The target was a DUF4265 domain-containing protein from Pseudovibrio.

Target sequence: MTSPRDIFEISLPLNPQDWHGYTSEQVWASAVGDGRYKLENTPFFAHGLALGDVVRARKSKGKLLFEAVMTPSGHATYRIIIEDEASPEEVNQFWGRLDALGCTCEDIEGDLPLFSIDVPPGIDLDTVRARLQEGEDYGVWSFEEACCPA

Starting minibinder sequence: MKTLEEEVNEFMREIYREARKATSFEEARKLRRKFVKFARELNKKEYDKEDIKKEIKILEEQYKATKEAEIRNKSFLLNLYSNAIYRLKRKLK

Co-folded model of the target and the binder:
């Protein structure tokens, strides 16, 4: 995160009929002009968005509402849900394989064992998916893809 | 003994029906666990490569139809179809 002076909260629409029950999710973004914002963290529920995407948002009733992705960043977004039976040592072992590739993660605050994973541009997505599948097959997590360039 | 097509499509039909009813994190997590258990058993079995190619095509058609549908938990289901397709493609190597 760079200067906090230009950090804004953008509301991402969600379908409340989905399993999570939410109507929206908030993400941090920095202004880049002309109603455009660069995402500064990775969403936990929204699909089709990644860290660093430049999006258009409009002000409505004191909130910034997401409208469209204007410039994709080239990052990908995955999510993992840690299994209750997995030991911290096992999780760290499988996470270490993704960390070694340059992936980072952010945990959702609260009781959910959910992590959002950012994959910077230039990392081989086939390798990332293989490492995620290894953890799933071993039983330490399940995963999903939320945004994948190309 | 069921064919690959019967085994996978019957299972995915069941998952599809259940996903349309899931309204909580725990319900969705339970369905994902059910899918992973099925997928691990599928990994262990050997199938004719032409049967695998046929089933991948069927799943890709189901993925496309689901993407166009107005249904609950669409993204959740799309990810399960994608996972199944990925696993079957690995069997072709």
């Amino acid at each position: 995160m760079t200067s906090p002076r230009d950090i804004f909260e953008i509301s991402l629409p969600l379908n409340p009929q989905d399993w999570h029950g939410y109507t929206s999710e908030q993400v941090w973004a920095s202004a880049v002009g002309d109603g455009r914002y660069k995402l500064e963290n990775t969403p936990f529920f929204a699909h089709g968005l990644a860290l660093g995407d430049v999006v258009r948002a409009r002000k409505s009733k004191g909130k910034l509402l997401f409208e469209a992705v204007m410039t994709p960043s080239g990052h990908a977004t995955y999510r993992i849900i840690i299994e209750d039976e997995a030991s911290p040592e096992e999780v760290n072992q499988f996470w270490g394989r993704l960390d070694a590739l340059g992936c980072t993660c952010e945990d959702i605050e609260g009781d959910l064992p959910l992590f959002s994973i950012d994959v910077p541009p230039g990392i081989d997505l086939d390798t990332v998916r293989a490492r995620l599948q290894e953890g799933e097959d071993y039983g330490v997590w399940s995963f999903e893809e939320a945004c994948c360039p190309a | 003994m069921k064919t690959l097509e019967e085994e996978v499509n019957e299972f995915m039909r069941e998952i599809y029906r259940e996903a349309r009813k899931a309204t909580s994190f725990e319900e969705a997590r339970k369905l994902r666990r059910k899918f992973v258990k099925f997928a691990r058993e599928l990994n262990k079995k050997e199938y004719d490569k032409e049967d695998i190619k046929k089933e991948i095509k069927i799943l890709e058609e189901q993925y496309k139809a689901t993407k166009e549908a107005e249904i609950r938990n669409k993204s959740f289901l799309l990810n399960l179809y994608s996972n199944a397709i990925y696993r079957l493609k690995r069997k072709l190597k």

All structures and changes in binding described here were computed predictions, and none was measured.

Following Phe25→Tyr, Asn83→Leu and Arg90→Val, the complex showed greatly impaired predicted binding, and the starting design remained the baseline. The mutant could not be placed reliably on the target. In the binder's second helix, Phe25 had nestled among target Trp19, Ile81, Leu112 and Pro113, a nonpolar patch that might tolerate a hydroxyl poorly. In its fourth helix, Asn83 had hydrogen-bonded to target Glu136, which a leucine side chain cannot do, while Arg90 had been peripheral. The three effects could not be separated.

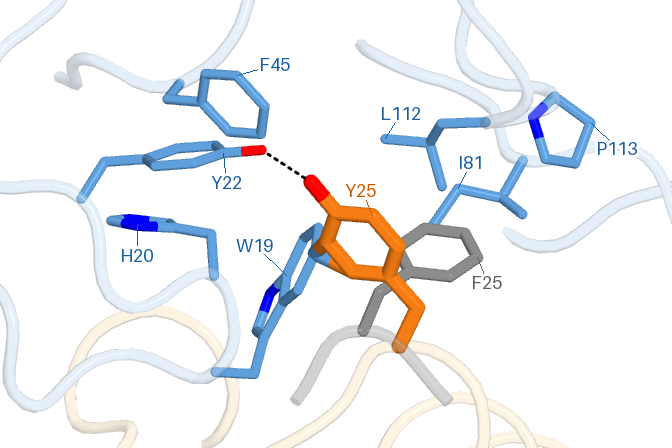
Phe25→Tyr near target Trp19, Ile81, Leu112 and Pro113, with the old side chain in gray, the new one in orange and target residues in blue. Throughout, dashed lines are the polar contacts of just the one model drawn; the text counts only contacts that most of the models share.

In the model, Ser24→Trp rendered the binder less sticky toward the target, and it was discarded. This loop residue gave up a backbone hydrogen bond with target Trp19 and lay against target His20 and Tyr22 instead. Binder Arg72 and Asn73 also lost hydrogen bonds to target Gln17 and Asp18. Although new bonds formed, the bulky ring may have disturbed the fit around this target loop.

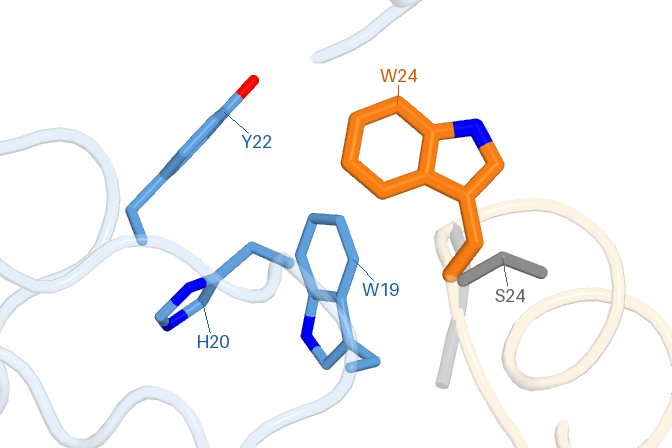
Ser24→Trp beside target Trp19, His20 and Tyr22.

With Ser24→Asn, the target was expected to be held about equally tightly, so the baseline stood. The backbone bond to target Trp19 disappeared here too, as did the packing of binder Arg72 against target Gln17. Loss of that bond alone was therefore unlikely to explain the cost of tryptophan.

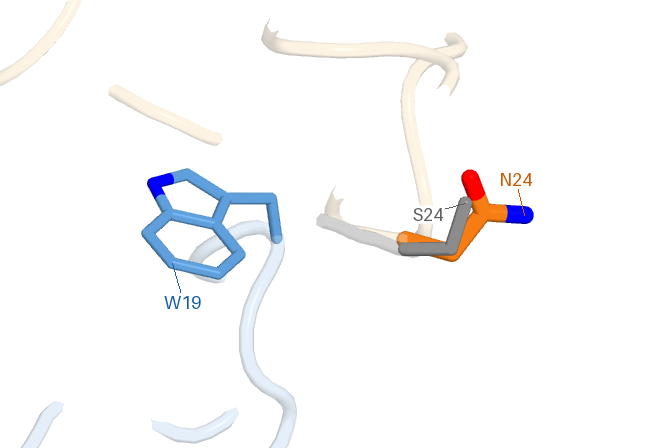
Ser24→Asn beside target Trp19.

After Arg33→Lys, predicted binding was essentially unchanged, and the swap was not kept. From the second helix, arginine had formed salt bridges with target Glu83 and Asp84, whereas lysine paired with Glu85. This acidic stretch appeared to accept either positive side chain.

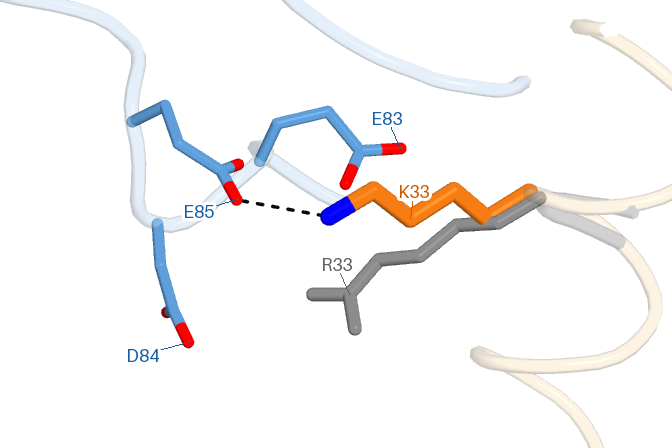
Arg33→Lys near target Glu83, Asp84 and Glu85.

Together, Arg33→Leu, Arg72→Lys and Arg87→Glu made the modelled binder far less sticky and were rejected. No dependable binding arrangement emerged. Leucine removed the charge facing target Glu83 and Asp84, and lysine replaced a loop arginine that had bonded to the backbone of target Gln17. Glutamate put a negative charge where binder Arg87 had paired with target Glu136 and Asp137. Repulsion there was plausible, but was not tested alone.

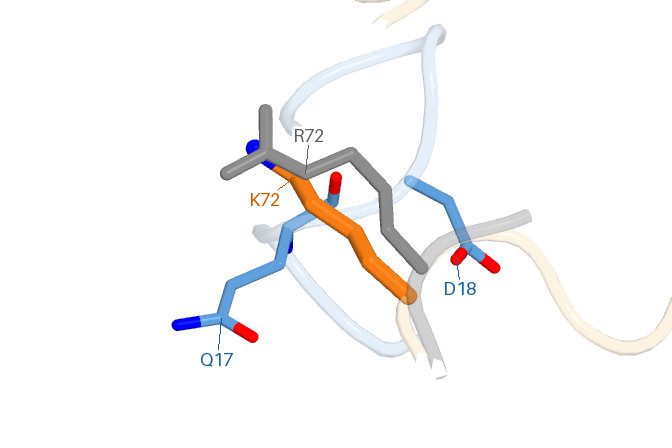
Arg72→Lys near target Gln17 and Asp18, with the mutant overlaid on the earlier design's pose.

With Arg87→Ile alone, the target was predicted to be held far more weakly, and the baseline was retained. The mutant again lacked a credible docked position. Isoleucine could not replace the salt bridges from the fourth helix to target Glu136 and Asp137, suggesting that this charge pairing anchored the interface.

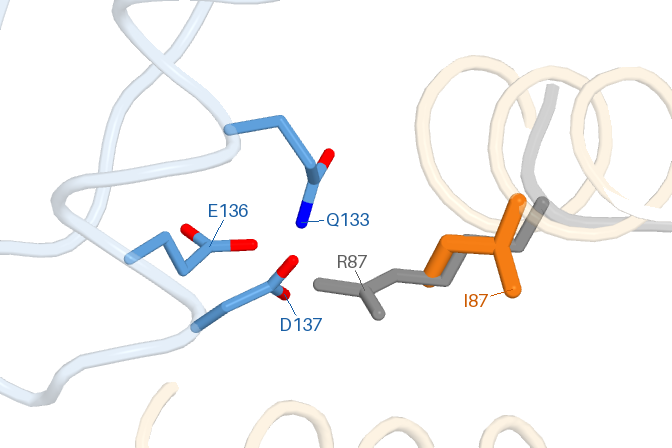
Arg87→Ile near target Gln133, Glu136 and Asp137.

Following Thr23→Lys, Ser75→Tyr and Tyr86→Phe, the complex showed improved predicted binding, and this mutant became the baseline. Binder loop position 23 still only grazed target Trp19. In the fourth helix, Tyr75 met target His47 as serine had, but offered a broader, aromatic surface. Phe86 kept the contacts with target Arg129 and Gln133 and added Ala130, while binder Arg87 settled against Gln133. Better packing along this helix was a reasonable explanation, though no single swap could be credited.

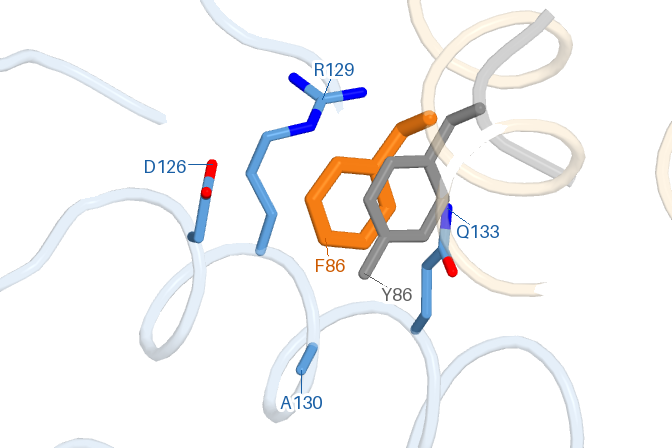
Tyr86→Phe near target Asp126, Arg129, Ala130 and Gln133.

Asn79→Arg left the binder much less sticky in the prediction and was dropped. The model found no trustworthy placement for it. From the fourth helix, asparagine had rested against target Glu144 and Glu145 and hydrogen-bonded to the Glu145 backbone. Despite its complementary charge, arginine was probably too long to reproduce that close fit to the strand.

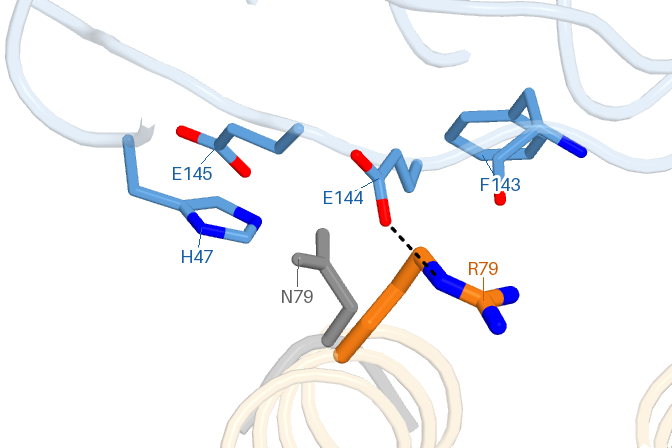
Asn79→Arg near target His47, Phe143, Glu144 and Glu145.

With Ala22→Leu, Phe25→Leu and Phe86→Val, the expected hold on the target was far weaker, so none was adopted. Binder loop position 22 remained marginal to target Trp19. Leu25 still reached target Trp19, Ile81 and Leu112 but lost Pro113, and Val86 largely withdrew from target Arg129, Ala130 and Gln133. Both smaller side chains apparently underfilled surfaces that the rings had covered, although their separate costs were unknown.

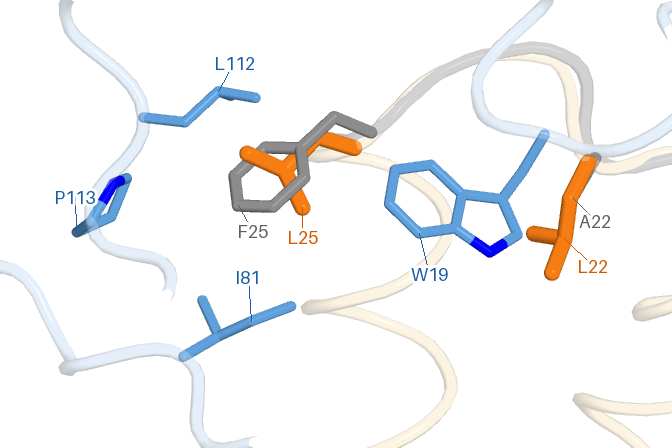
Phe25→Leu and Ala22→Leu near target Trp19, Ile81, Leu112 and Pro113.

After Asn73→Met, computed binding was severely impaired, and the baseline stayed in place. Methionine in this binder loop still touched target Asp18 and Trp19, but the hydrogen bonds to both gave way to a backbone bond with Gln17. Binder Ser24 and Ala28 also lost their contacts with Trp19, and binder Arg32 lost its salt bridge to target Glu144. The asparagine amide, which had bonded to the Trp19 backbone, thus seemed to help align the wider interface.

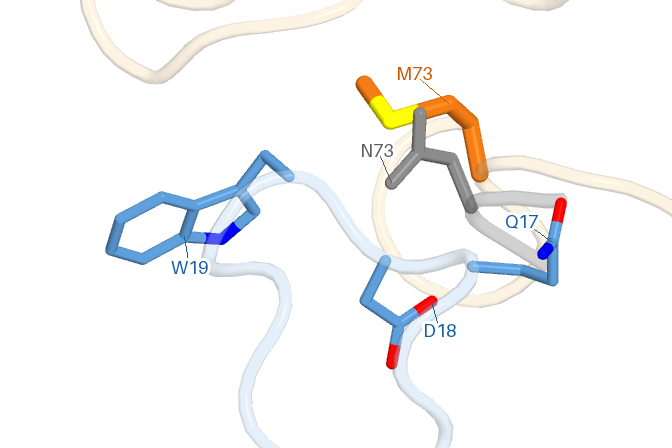
Asn73→Met beside target Gln17, Asp18 and Trp19.

The combination of Lys23→Tyr, Arg72→Lys and Asn79→Asp rendered the modelled binder far less sticky and was set aside. Tyr23 stayed peripheral, and Lys72 touched target Gln17 without arginine's hydrogen bonds. Asp79 kept the bond to the target Glu145 backbone but brought a negative charge beside Glu144 and Glu145. Binder Arg32 switched from target Glu144 to Glu136, and the contacts of binder Ser24 and Asn73 with target Trp19 diminished. Lost hydrogen bonds and charge repulsion may both have contributed.

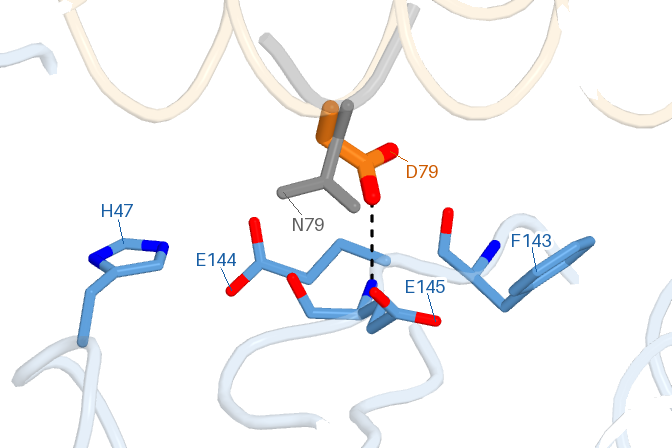
Asn79→Asp near target His47, Phe143, Glu144 and Glu145.

When Ser24→Asn was applied to the current baseline, the target was predicted to be held about as tightly as before. The backbone bond to target Trp19 was again lost at no evident cost, and serine was retained.

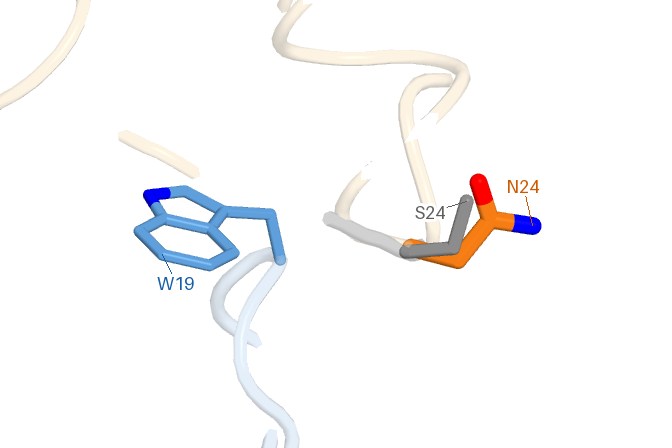
Ser24→Asn next to target Trp19.

Following Arg90→Gln, the complex showed improved predicted binding, and the swap joined the baseline. From the fourth helix, arginine had only brushed target Ala130 and Gln133. The shorter, neutral glutamine formed a hydrogen bond with Gln133, which apparently outweighed the loss of packing between binder Phe86 and that residue.

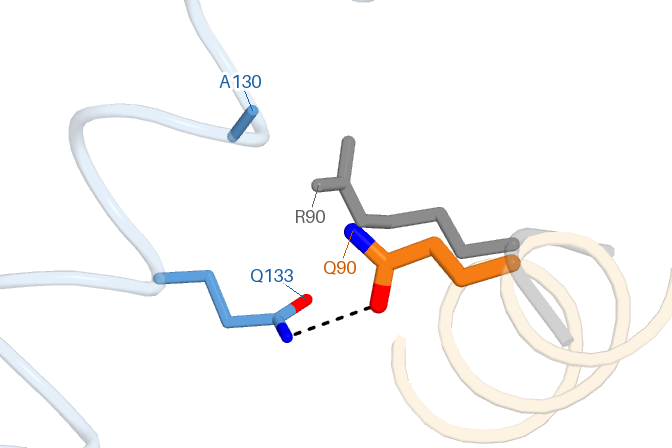
Arg90→Gln near target Ala130 and Gln133.

In the model, Arg72→Glu, Asn73→Ser and Asn83→Ser made the binder less sticky, and they were not carried forward. Glu72 and Ser73 lost the hydrogen bonds to target Gln17, Asp18 and Trp19, and Ser83 no longer bonded to target Glu136. Binder Arg29 gained a salt bridge to target Glu83, while binder Arg32 traded target Glu144 for Glu136 and binder Arg40 lost its bond to the Glu136 backbone. The shorter side chains probably could not reach their former partners, but none was examined separately.

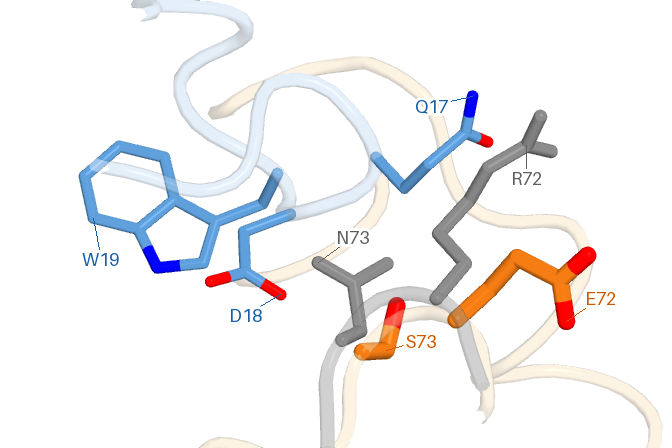
Asn73→Ser and Arg72→Glu beside target Gln17, Asp18 and Trp19.

With Ser24→Asn added to the Gln90 baseline, the expected hold on the target was about the same, and the swap was not adopted. Asparagine once more made only glancing contact with target Trp19, consistent with tolerance for a small polar residue here.

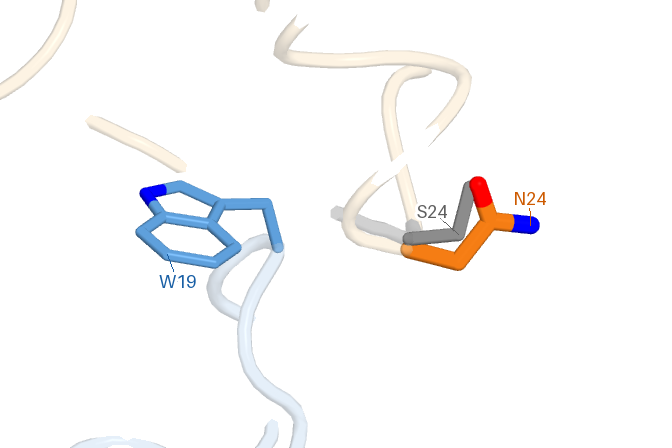
Ser24→Asn alongside target Trp19.

Following Lys23→Gln, Arg32→Ser and Tyr75→Met, predicted binding was greatly impaired, and the baseline was kept. The mutant had no reliable bound structure. In the second helix, Arg32 had lain against target Ile81 and Ser142 and paired with Glu144, a role for which serine lacked both reach and charge. Methionine removed the ring facing target His47, while binder position 23 had contributed little contact. Loss of Arg32 was a likely cause but was not isolated.

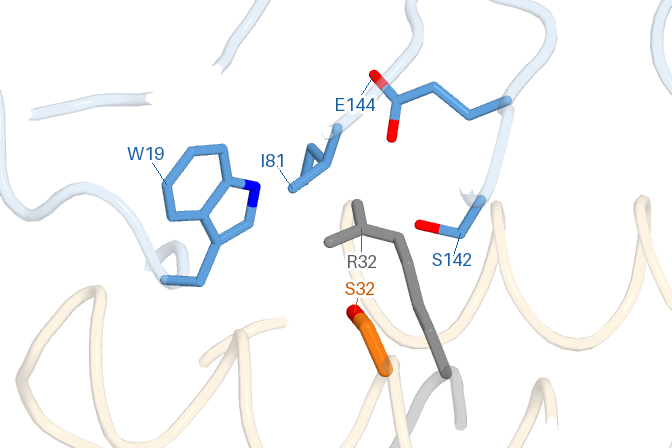
Arg32→Ser near target Trp19, Ile81, Ser142 and Glu144.

The best design carried Thr23→Lys, Ser75→Tyr, Tyr86→Phe and Arg90→Gln. It was predicted to bind far better than the starting design, with a confidently modelled interface.

Final sequence: MKTLEEEVNEFMREIYREARKAKSFEEARKLRRKFVKFARELNKKEYDKEDIKKEIKILEEQYKATKEAEIRNKYFLLNLYSNAIFRLKQKLK

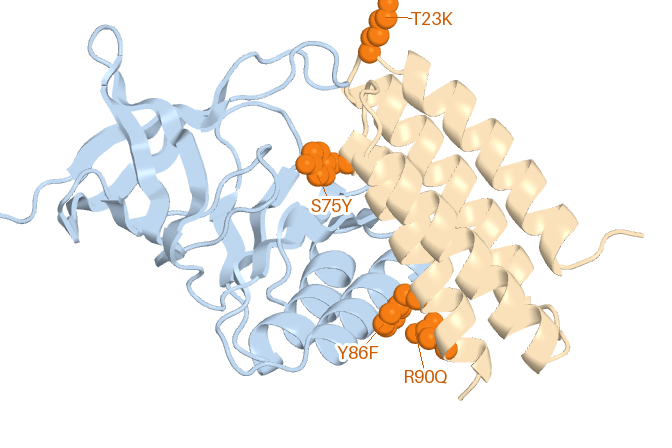
The whole final complex, with the target in pale blue, the binder in pale orange and side chains that differ from the start as orange spheres.

Overall, the predictions favored positive charge facing the target's acidic residues, most clearly binder Arg87 opposite target Glu136 and Asp137. The favored design also kept Arg29 at target Asp84 and Arg32 at target Glu144, and position 33 accepted arginine or lysine. Amides suited the close hydrogen-bonding sites, with binder Asn73 at the target Trp19 backbone, Asn79 at the Glu145 backbone and Gln90 at Gln133. With support only from combined swaps, the predictions also favored binder Arg72 at target Gln17, Asn83 at Glu136, Phe25 in the nonpolar patch around Trp19, Tyr75 against His47 and Phe86 against Arg129 and Ala130.

The clearest things to avoid were a bulky residue at binder position 24, long side chains in place of Asn73 or Asn79, and loss of the charge at 87. Smaller replacements for the phenylalanines and acidic residues facing the target's glutamates were also disfavored, though only in combination with other swaps.